Mutating a nanobody against the UPF0235 protein VITFI_CDS1612

The target was the bacterial UPF0235 protein VITFI_CDS1612, or possibly one domain of it.

Target sequence: MARITLYCQPGAKQTQLAGLHDGKPKIQLKAPPVDGEANKALIAFLAARCGVAKSAITIEMGAASRIKRVDVNGVTDAELLAALDLPTP

Starting nanobody, numbered sequentially along the chain: EVQLVESGGGLVQPGGSLRLSCAASGFKVSSYWMSWVRQAPGKGLEWIGTIVDEFMTLYNPSLKSLVTISRDNSKNTLYLQMNSLRAEDTATYYCAALILTEEDGKLKKTLYWGQGTTVTVSS

Predicted starting complex, target first:
């Protein structure tokens, strides 16, 4: 299981990684800025990138916040970063 | 002005331990991914590890049992603890800050480097 804190920005033109916000990977989400829709878009994005089922992803903290702590079952920390095209050696 | 200044290098005996420091100024270490990288004489750069946040630190698998990366946000300082040192750990050790930005859907990676601190492991 991998765990990471993300900065989520709904209402974007497309769902994508957009650098860092205060050290947190920033994810722009093509979804309305309402909690249920943004969370669905985030889970779909992570599941597709990691090659896991949507049920493997839990928003552990911050469901109603831009700053979200997520758990991804079925991947390591390094695999999560690689799946997000973030730097690994 | 952004600066990274490594310190704590020196001569150490085989089997010994050493803690390196990287003092940052001009930015907060908590706002960037921070890495340690080393370069042995006549060799290329070898990544040691990267601290992402309070829950995620990634290490080079070949070094994972020998090193620990930490940071103290109140001192704006990154640390590298090294144990069971051997002659092959002789190198210049650098800290680096990773800047990730987005352009047209693509991530751009920029590194700021310190000047390095030298560790010599010898009898």
């Amino acid at each position: 299981m991998a765990r990471i804190t993300l900065y989520c920005q709904p209402g974007a033109k497309q769902t994508q990684l957009a650098g860092l916000h205060d050290g947190k990977p920033k994810i722009q989400l093509k979804a309305p800025p309402v909690d249920g829709e943004a969370n669905k878009a985030l889970i779909a994005f992570l599941a597709a990138r990691c090659g896991v089922a949507k049920s493997a992803i839990t928003i552990e903290m911050g469901a109603a916040s831009r700053i979200k702590r997520v758990d991804v079952n079925g991947v390591t920390d390094a695999e999560l970063l690689a799946a997000l095209d973030l730097p690994t050696p | 002005e952004v600066q990274l200044v490594e310190s704590g290098g020196g001569l150490v005996q085989p089997g010994g331990s050493l803690r390196l420091s990287c003092a940052a100024s001009g930015f907060k270490v908590s706002s960037y991914w921070m890495s340690w990288v080393r370069q042995a004489p006549g060799k290329g750069l070898e990544w040691i590890g990267t601290i992402v946040d309070e829950f995620m630190t990634l290490y080079n698998p070949s070094l994972k049992s020998l090193v620990t990366i930490s940071r103290d946000n109140s001192k704006n300082t990154l640390y590298l603890q090294m144990n069971s040192l051997r002659a092959e750990d002789t190198a210049t050790y650098y800290c680096a800050a990773l800047i990730l930005t987005e352009e047209d859907g693509k991530l751009k990676k920029t590194l700021y480097w310190g000047q390095g601190t030298t560790v010599t492991v010898s009898s």

Every binding effect here was inferred by assessing the interface of a predicted complex, and nothing was measured.

Round 1 tested L100A in the nanobody's CDR3, and the variant ranked worse than the starting design. Leu100 had rested against the target's Leu20 and Pro87. The alanine variant could not be placed reliably on the target, so its contacts were uncertain, but a lone methyl group was probably too small to cover that nonpolar patch. The starting design remained the current lead.

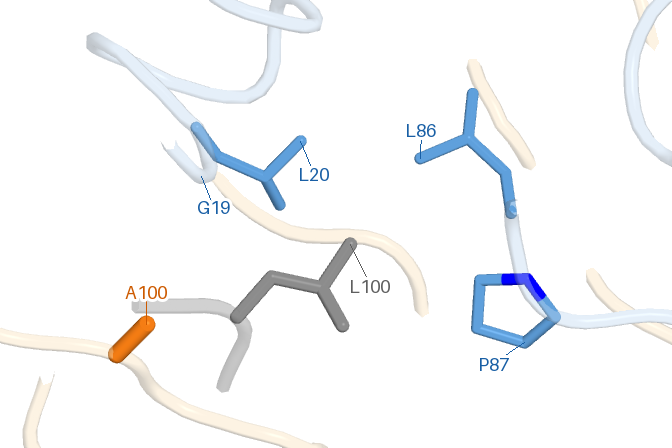
L100A laid onto the earlier pose near target Leu20 and Pro87, with the old side chain in gray, the new one in orange and target residues in blue. Throughout, dashed lines are the polar contacts of just the one model drawn; the text counts only contacts that most of the models share.

Round 2 introduced L58V/I99N/E102L, and computed binding went up sharply. In CDR2, Leu58 had packed against target Asp77, Ala78 and Leu81, which the shorter valine only grazed. In CDR3, Asn99 brushed target Leu20, where isoleucine had made no lasting contact, and Leu102 took over the glutamate's contact with target Ala18. Leucine plausibly suited that nonpolar partner better than a charged group did, but no single mutation could be credited. All three were carried forward in the current lead.

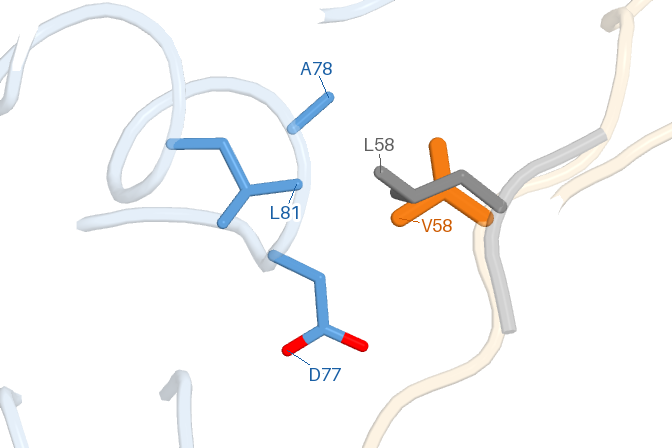
L58V beside target Asp77, Ala78 and Leu81.

With L100I in round 3, computed binding was essentially unchanged. Like leucine, isoleucine lay against target Gly19 and Leu20 and made a backbone-to-backbone hydrogen bond with Leu20, although it lost the contact with target Pro87. The two equally sized hydrophobic side chains seemed interchangeable here, and the mutation was not kept.

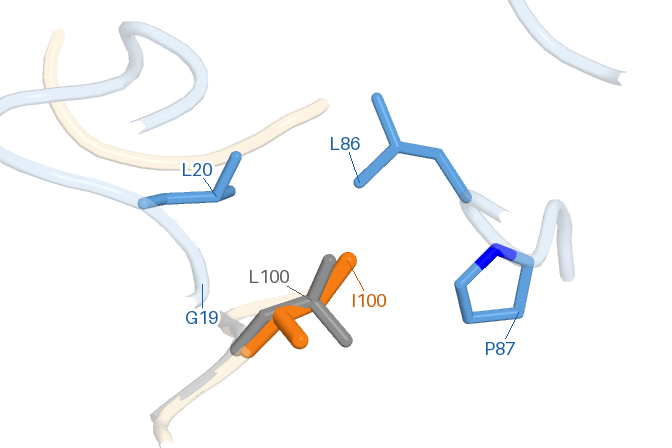
L100I among target Gly19, Leu20, Leu86 and Pro87.

In round 4, T50V/L100I ranked better than the current lead. Ile100 this time reproduced all of leucine's contacts. Thr50 in CDR2 had skimmed target Pro89, whereas Val50 had no consistent partner, but nearby the binder's Trp47 gained target Thr88 and its Val58 gained Pro89. Because L100I alone had been neutral, the benefit probably came from T50V or from the pairing, perhaps through a more hydrophobic surface facing the target's C-terminal tail. Both mutations joined the current lead.

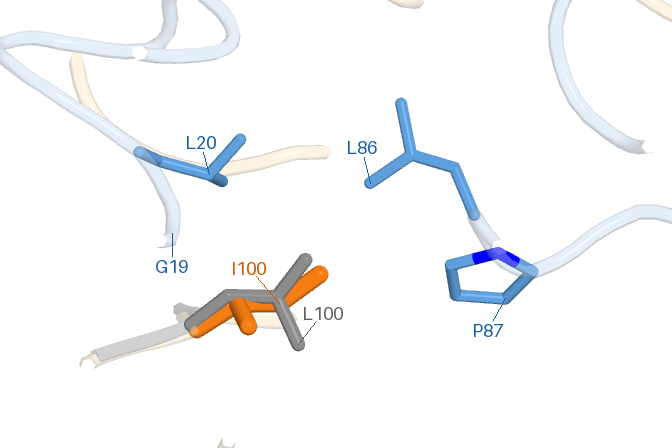
L100I, from the double mutant, with target Gly19, Leu20, Leu86 and Pro87.

Round 5 combined S31H/W33M/I100Y and ranked about level with the current lead. In CDR1, His31 still touched target Asp22 but lacked serine's hydrogen bond to it. Met33 retained target Leu20, Leu86 and Pro87 while giving up tryptophan's contacts with Pro25 and Leu81 and its hydrogen bond to the Gly23 backbone. Tyr100 reached target Leu86, and the binder's Val52 and Val58 picked up Leu81, so new packing may have offset the losses. The current lead stayed as it was.

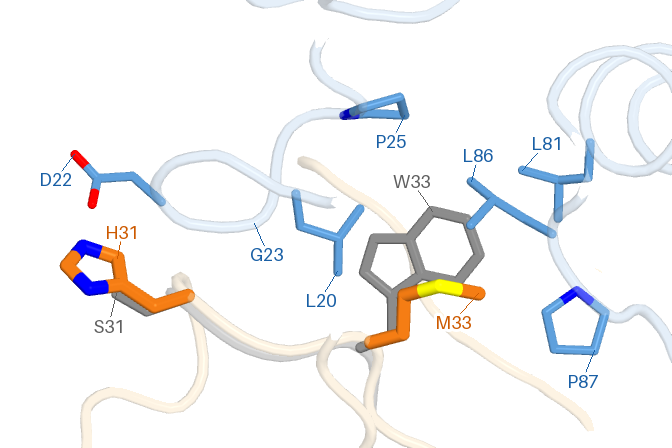
W33M and S31H near target Leu20, Asp22, Gly23, Leu81 and Pro87.

Round 6 tried L98H/I100T/L102F, which was expected to reduce affinity greatly. Thr100 preserved the backbone hydrogen bond to target Leu20 but lost isoleucine's packing against Leu20 and Pro87. His98 still met target Pro87, and Phe102 added target Gln16 to the Ala18 contact. More polar side chains over a nonpolar patch may have been the problem, and a new salt bridge from binder Lys109 to target Asp85 did not compensate. The set was discarded.

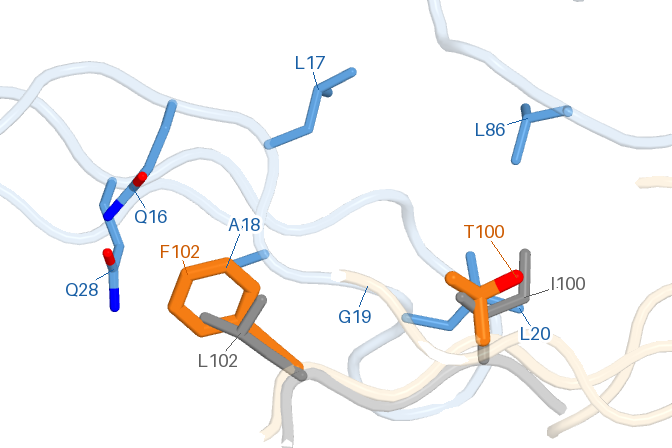
I100T and L102F along target Gln16 to Leu20.

I100Y was tested alone in round 7, and computed binding went down. Tyrosine held on to target Gly19 and Leu20, including the backbone hydrogen bond, but traded Pro87 for Leu86. The binder's Val58 also shifted from target Pro89 to Thr88. The ring may have fitted poorly beside the target's tail, a cost that the accompanying mutations in round 5 could have relieved. Ile100 was retained.

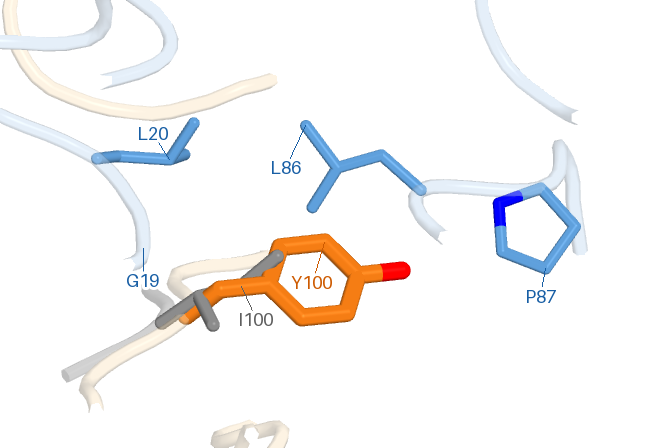
I100Y against target Gly19, Leu20, Leu86 and Pro87.

The round 8 variant, L98Y/I100T/L102V, ranked far worse and was dropped. Tyr98 and Val102 kept the contacts that the leucines had made with target Pro87 and Ala18. Thr100, however, was left with only its backbone hydrogen bond to target Leu20, and binder Leu107 lost target Leu17. Both threonine variants suggested that this hydrogen bond needed hydrophobic packing around it, though neither tested I100T on its own.

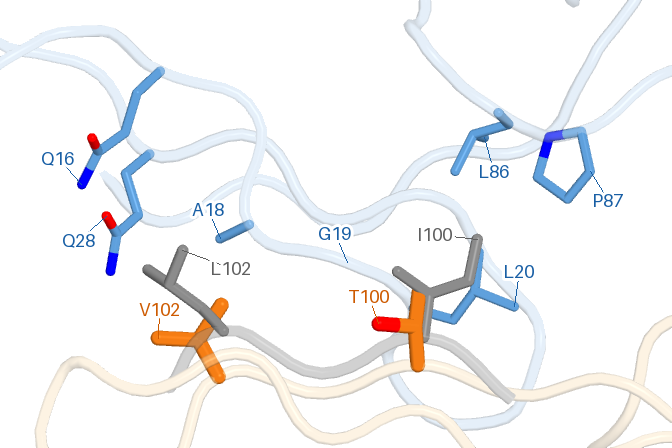
I100T and L102V near target Ala18, Gly19, Leu20 and Pro87.

Round 9 made V58L/L107Y, a pair expected to reduce affinity. Leu58 kept valine's partners on the target, Asp77, Ala78 and Pro89, and added Leu81. In CDR3, Tyr107 exchanged leucine's packing on target Leu17 and Ala18 for a contact with Gly19 and a hydrogen bond to the Leu17 backbone. Binder Trp47 lost target Thr88. The added contacts apparently counted for less than the fit they displaced, and neither mutation was adopted.

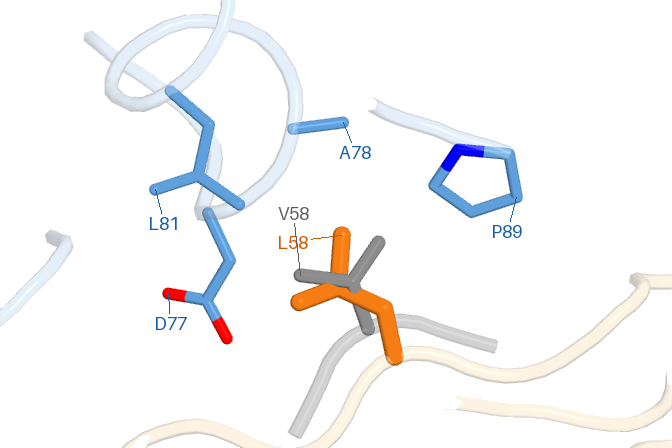
V58L beside target Asp77, Ala78, Leu81 and Pro89.

Round 10 made S30T in CDR1, a mutation expected to enhance affinity. Serine and threonine both sat at the edge of the interface, only brushing target Asp22 and Gly23, so the contacts did not explain the gain. The branched threonine might have steadied the loop. S30T became part of the current lead.

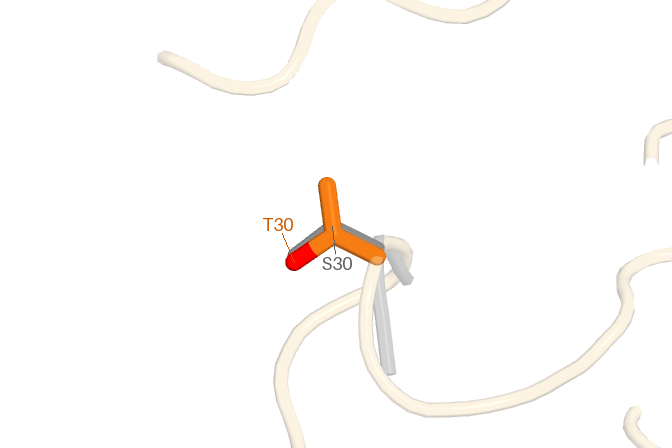
S30T, with no target residue close enough to be drawn.

With F55W/L107P in round 11, computed binding fell steeply. Trp55 in CDR2 lay against target Arg3 and Arg69, as phenylalanine had. Pro107 lost leucine's hold on target Leu17 and Ala18, and binder Trp47 came away from target Pro87 and Thr88. Proline restricts the backbone and has little reach, so it may have disturbed CDR3, although the larger ring at position 55 could also have contributed. The current lead was unchanged.

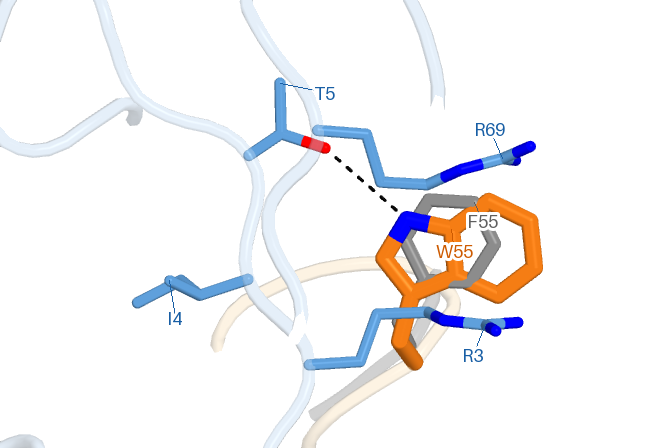
F55W near target Arg3, Ile4, Thr5 and Arg69.

Round 12 tested S31T/M56Q/L107Y, which ranked worse and was set aside. Met56 in CDR2 had nestled among target Ile4, Asp77 and Leu81, whereas glutamine touched only Arg3, as might be expected of an amide leaving a largely hydrophobic site. Thr31 lacked serine's hydrogen bond to target Asp22. Tyr107 left target Leu17 and Ala18 and hydrogen-bonded to Asp85 instead. Any of these changes could have carried the cost.

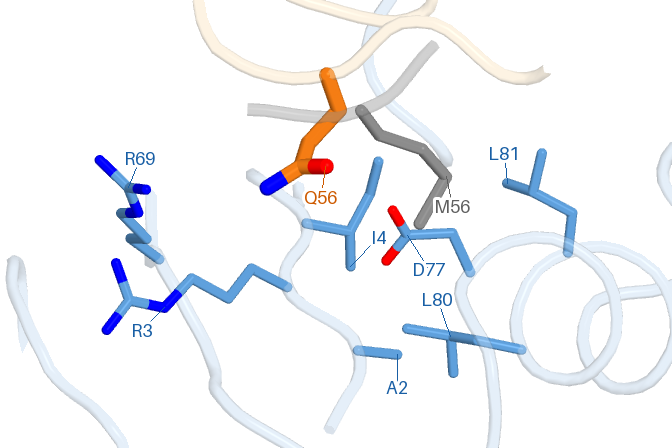
M56Q among target Arg3, Ile4, Asp77 and Leu81.

In round 13, W33L/Y59W lowered computed binding. Trp33 had spanned target Leu20, Leu81, Leu86 and Pro87 while hydrogen-bonding to the Gly23 backbone. Leucine, which is smaller and has no side-chain donor, kept only Leu20 and Leu86. Binder position 59 hardly reached target Pro89 with either ring, making the loss of Trp33 the likelier cause, though it was not isolated. Neither mutation was kept.

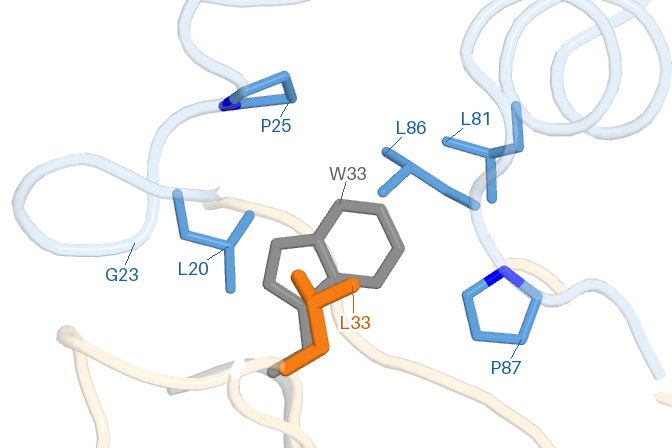
W33L surrounded by target Leu20, Gly23, Leu81, Leu86 and Pro87.

Round 14 brought T30I/L98I/L107G, and the design ranked far below the current lead. Ile30 remained as peripheral as threonine had been. Ile98 lost leucine's contact with target Pro87, and Gly107, having no side chain, gave up target Leu17 and Ala18. Binder Trp47 also lost target Pro87 and Thr88. Removing hydrophobic contacts from both sides of CDR3 probably loosened the loop's fit, and the variant was discarded.

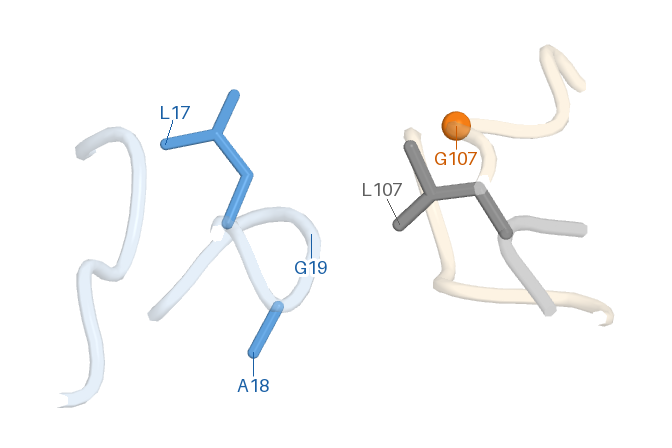
L107G next to target Leu17, Ala18 and Gly19.

M56W/V58W, in round 15, was expected to reduce affinity substantially. Both tryptophans kept the target partners of the residues they replaced, and Trp56 added Arg3. Elsewhere, however, binder Trp33 lost target Leu81 and Pro87, and binder Ser31 lost its hydrogen bond to target Asp22. Two bulky rings against the target's helix may have pushed CDR1 out of position. The current lead stood.

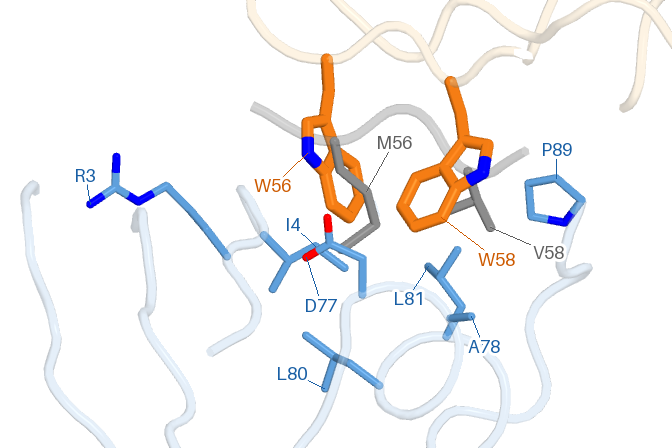
M56W and V58W facing target Ile4, Asp77, Ala78, Leu81 and Pro89.

Round 16 examined V58Y alone, and computed binding went down markedly. Tyrosine kept target Asp77 and Pro89, swapped Ala78 for Leu81 and hydrogen-bonded to the Arg3 backbone. Yet the binder's Ser31 again lost its bond to target Asp22, while its Trp33 and Val52 lost target Leu81 and Ile4, respectively. This single mutation supported the inference that a large ring at position 58 disrupted the wider interface. Val58 stayed.

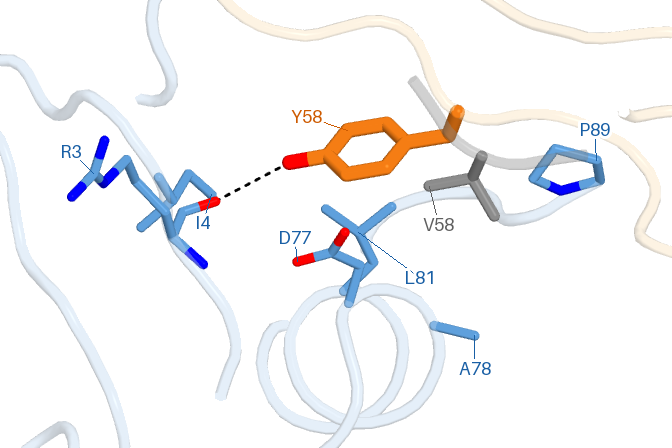
V58Y near target Arg3, Asp77, Leu81 and Pro89.

In round 17, V52A in CDR2 ranked worse. Valine had packed against target Ile4, whereas alanine only grazed Gly23, and binder Trp47 slipped off target Pro87 and Thr88. A hydrogen bond gained between binder Asp53 and target Thr5 did not make up the difference. Alanine was probably too short to fill the nonpolar space, so valine was retained.

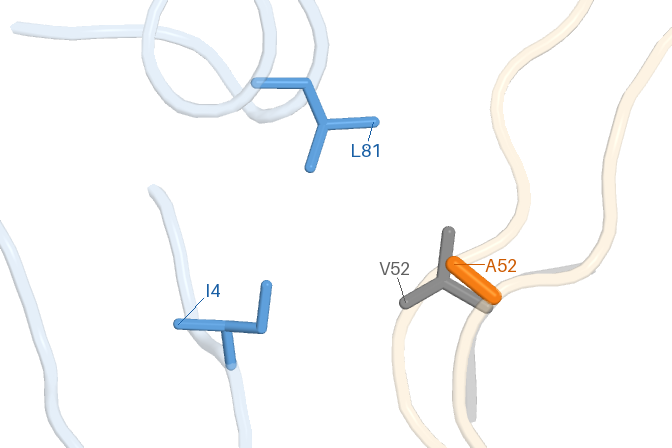
V52A beside target Ile4 and Leu81.

Round 18 paired M56K/Y59I, and computed binding dropped by a wide margin. Lys56 formed a salt bridge with target Asp77 and touched Arg3, but abandoned methionine's contacts with Ile4 and Leu81. Ile59 lost tyrosine's faint contact with target Pro89, and binder Val52 also left target Ile4. As with glutamine earlier, the result suggested that position 56 was better served by hydrophobic packing, although neither substitution was tested alone. The pair was not adopted.

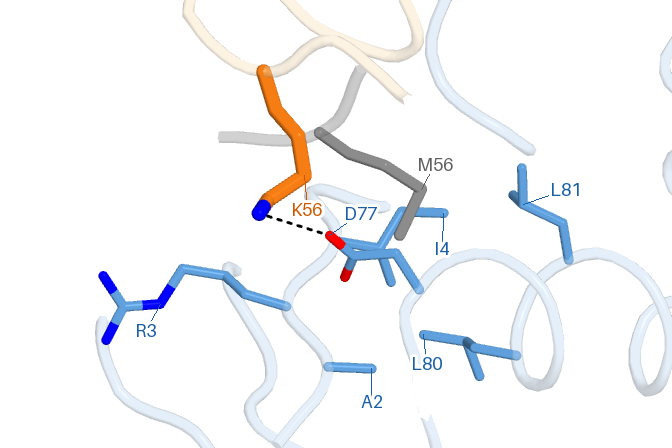
M56K among target Arg3, Ile4, Asp77 and Leu81.

Round 19 tested V50T/F55W/L102N, which ranked far worse and left the current lead in place. Val50 packed against target Pro89 in the current lead's model, a contact threonine did not maintain. Asn102 scarcely reached target Ala18, where leucine had packed. Trp55 kept target Arg3 and Arg69, but as in round 11, binder Trp47 lost target Pro87 and Thr88. Two nonpolar contacts had given way to polar side chains, a plausible cost that could not be separated from that of F55W.

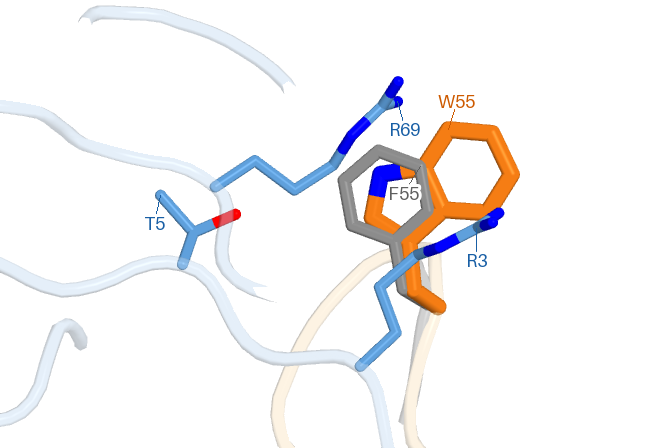
F55W with target Arg3, Thr5 and Arg69.

The best design overall was the one from round 10, carrying S30T/T50V/L58V/I99N/L100I/E102L. It ranked far better than the starting nanobody, and its interface was predicted with confidence.

Final sequence: EVQLVESGGGLVQPGGSLRLSCAASGFKVTSYWMSWVRQAPGKGLEWIGVIVDEFMTVYNPSLKSLVTISRDNSKNTLYLQMNSLRAEDTATYYCAALNITLEDGKLKKTLYWGQGTTVTVSS

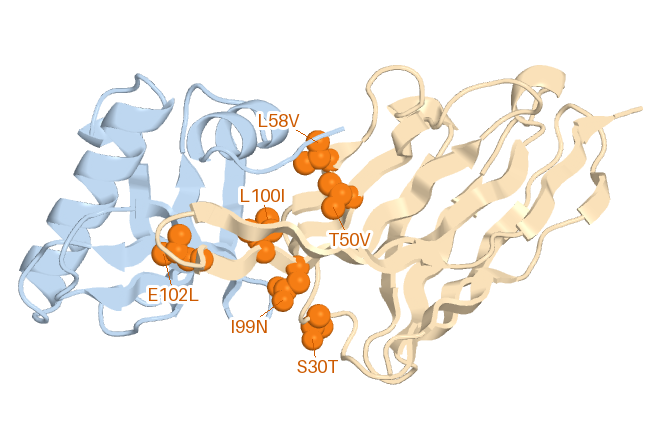
The whole final complex, with the target in pale blue, the binder in pale orange and the side chains that differ from the start as orange spheres.

Against this target, the predictions favored a broad hydrophobic surface of moderately sized side chains, supported by a few hydrogen bonds. In CDR3, that meant leucine or isoleucine at position 100, combining a backbone hydrogen bond to target Leu20 with packing around it. Leucines at binder positions 98, 102 and 107 covered target Pro87 and the strand bearing Leu17 and Ala18. In CDR2, the favored residues were Val52 against target Ile4, a flexible Met56 between Ile4 and Leu81, Phe55 against Arg3 and Arg69, and a compact Val58 beside the helix at Asp77 and Ala78. The binder's Trp47 and Val50 met the target's proline-rich tail. In CDR1, Ser31 and Trp33 supplied hydrogen bonds to target Asp22 and Gly23, with the tryptophan also packing widely, although one combination replaced both without a net loss. Thr30 was preferred for reasons the contacts did not reveal.

The predictions disfavored large rings at binder position 58, alanine at 52 or 100, and tyrosine alone at 100. Less certainly, because the evidence came from combined mutations, they also disfavored polar residues at 56 or 100, tryptophan at 55 and replacement of Leu98 or Leu107. Variants that gained a hydrogen bond or salt bridge while giving up hydrophobic packing consistently ranked worse.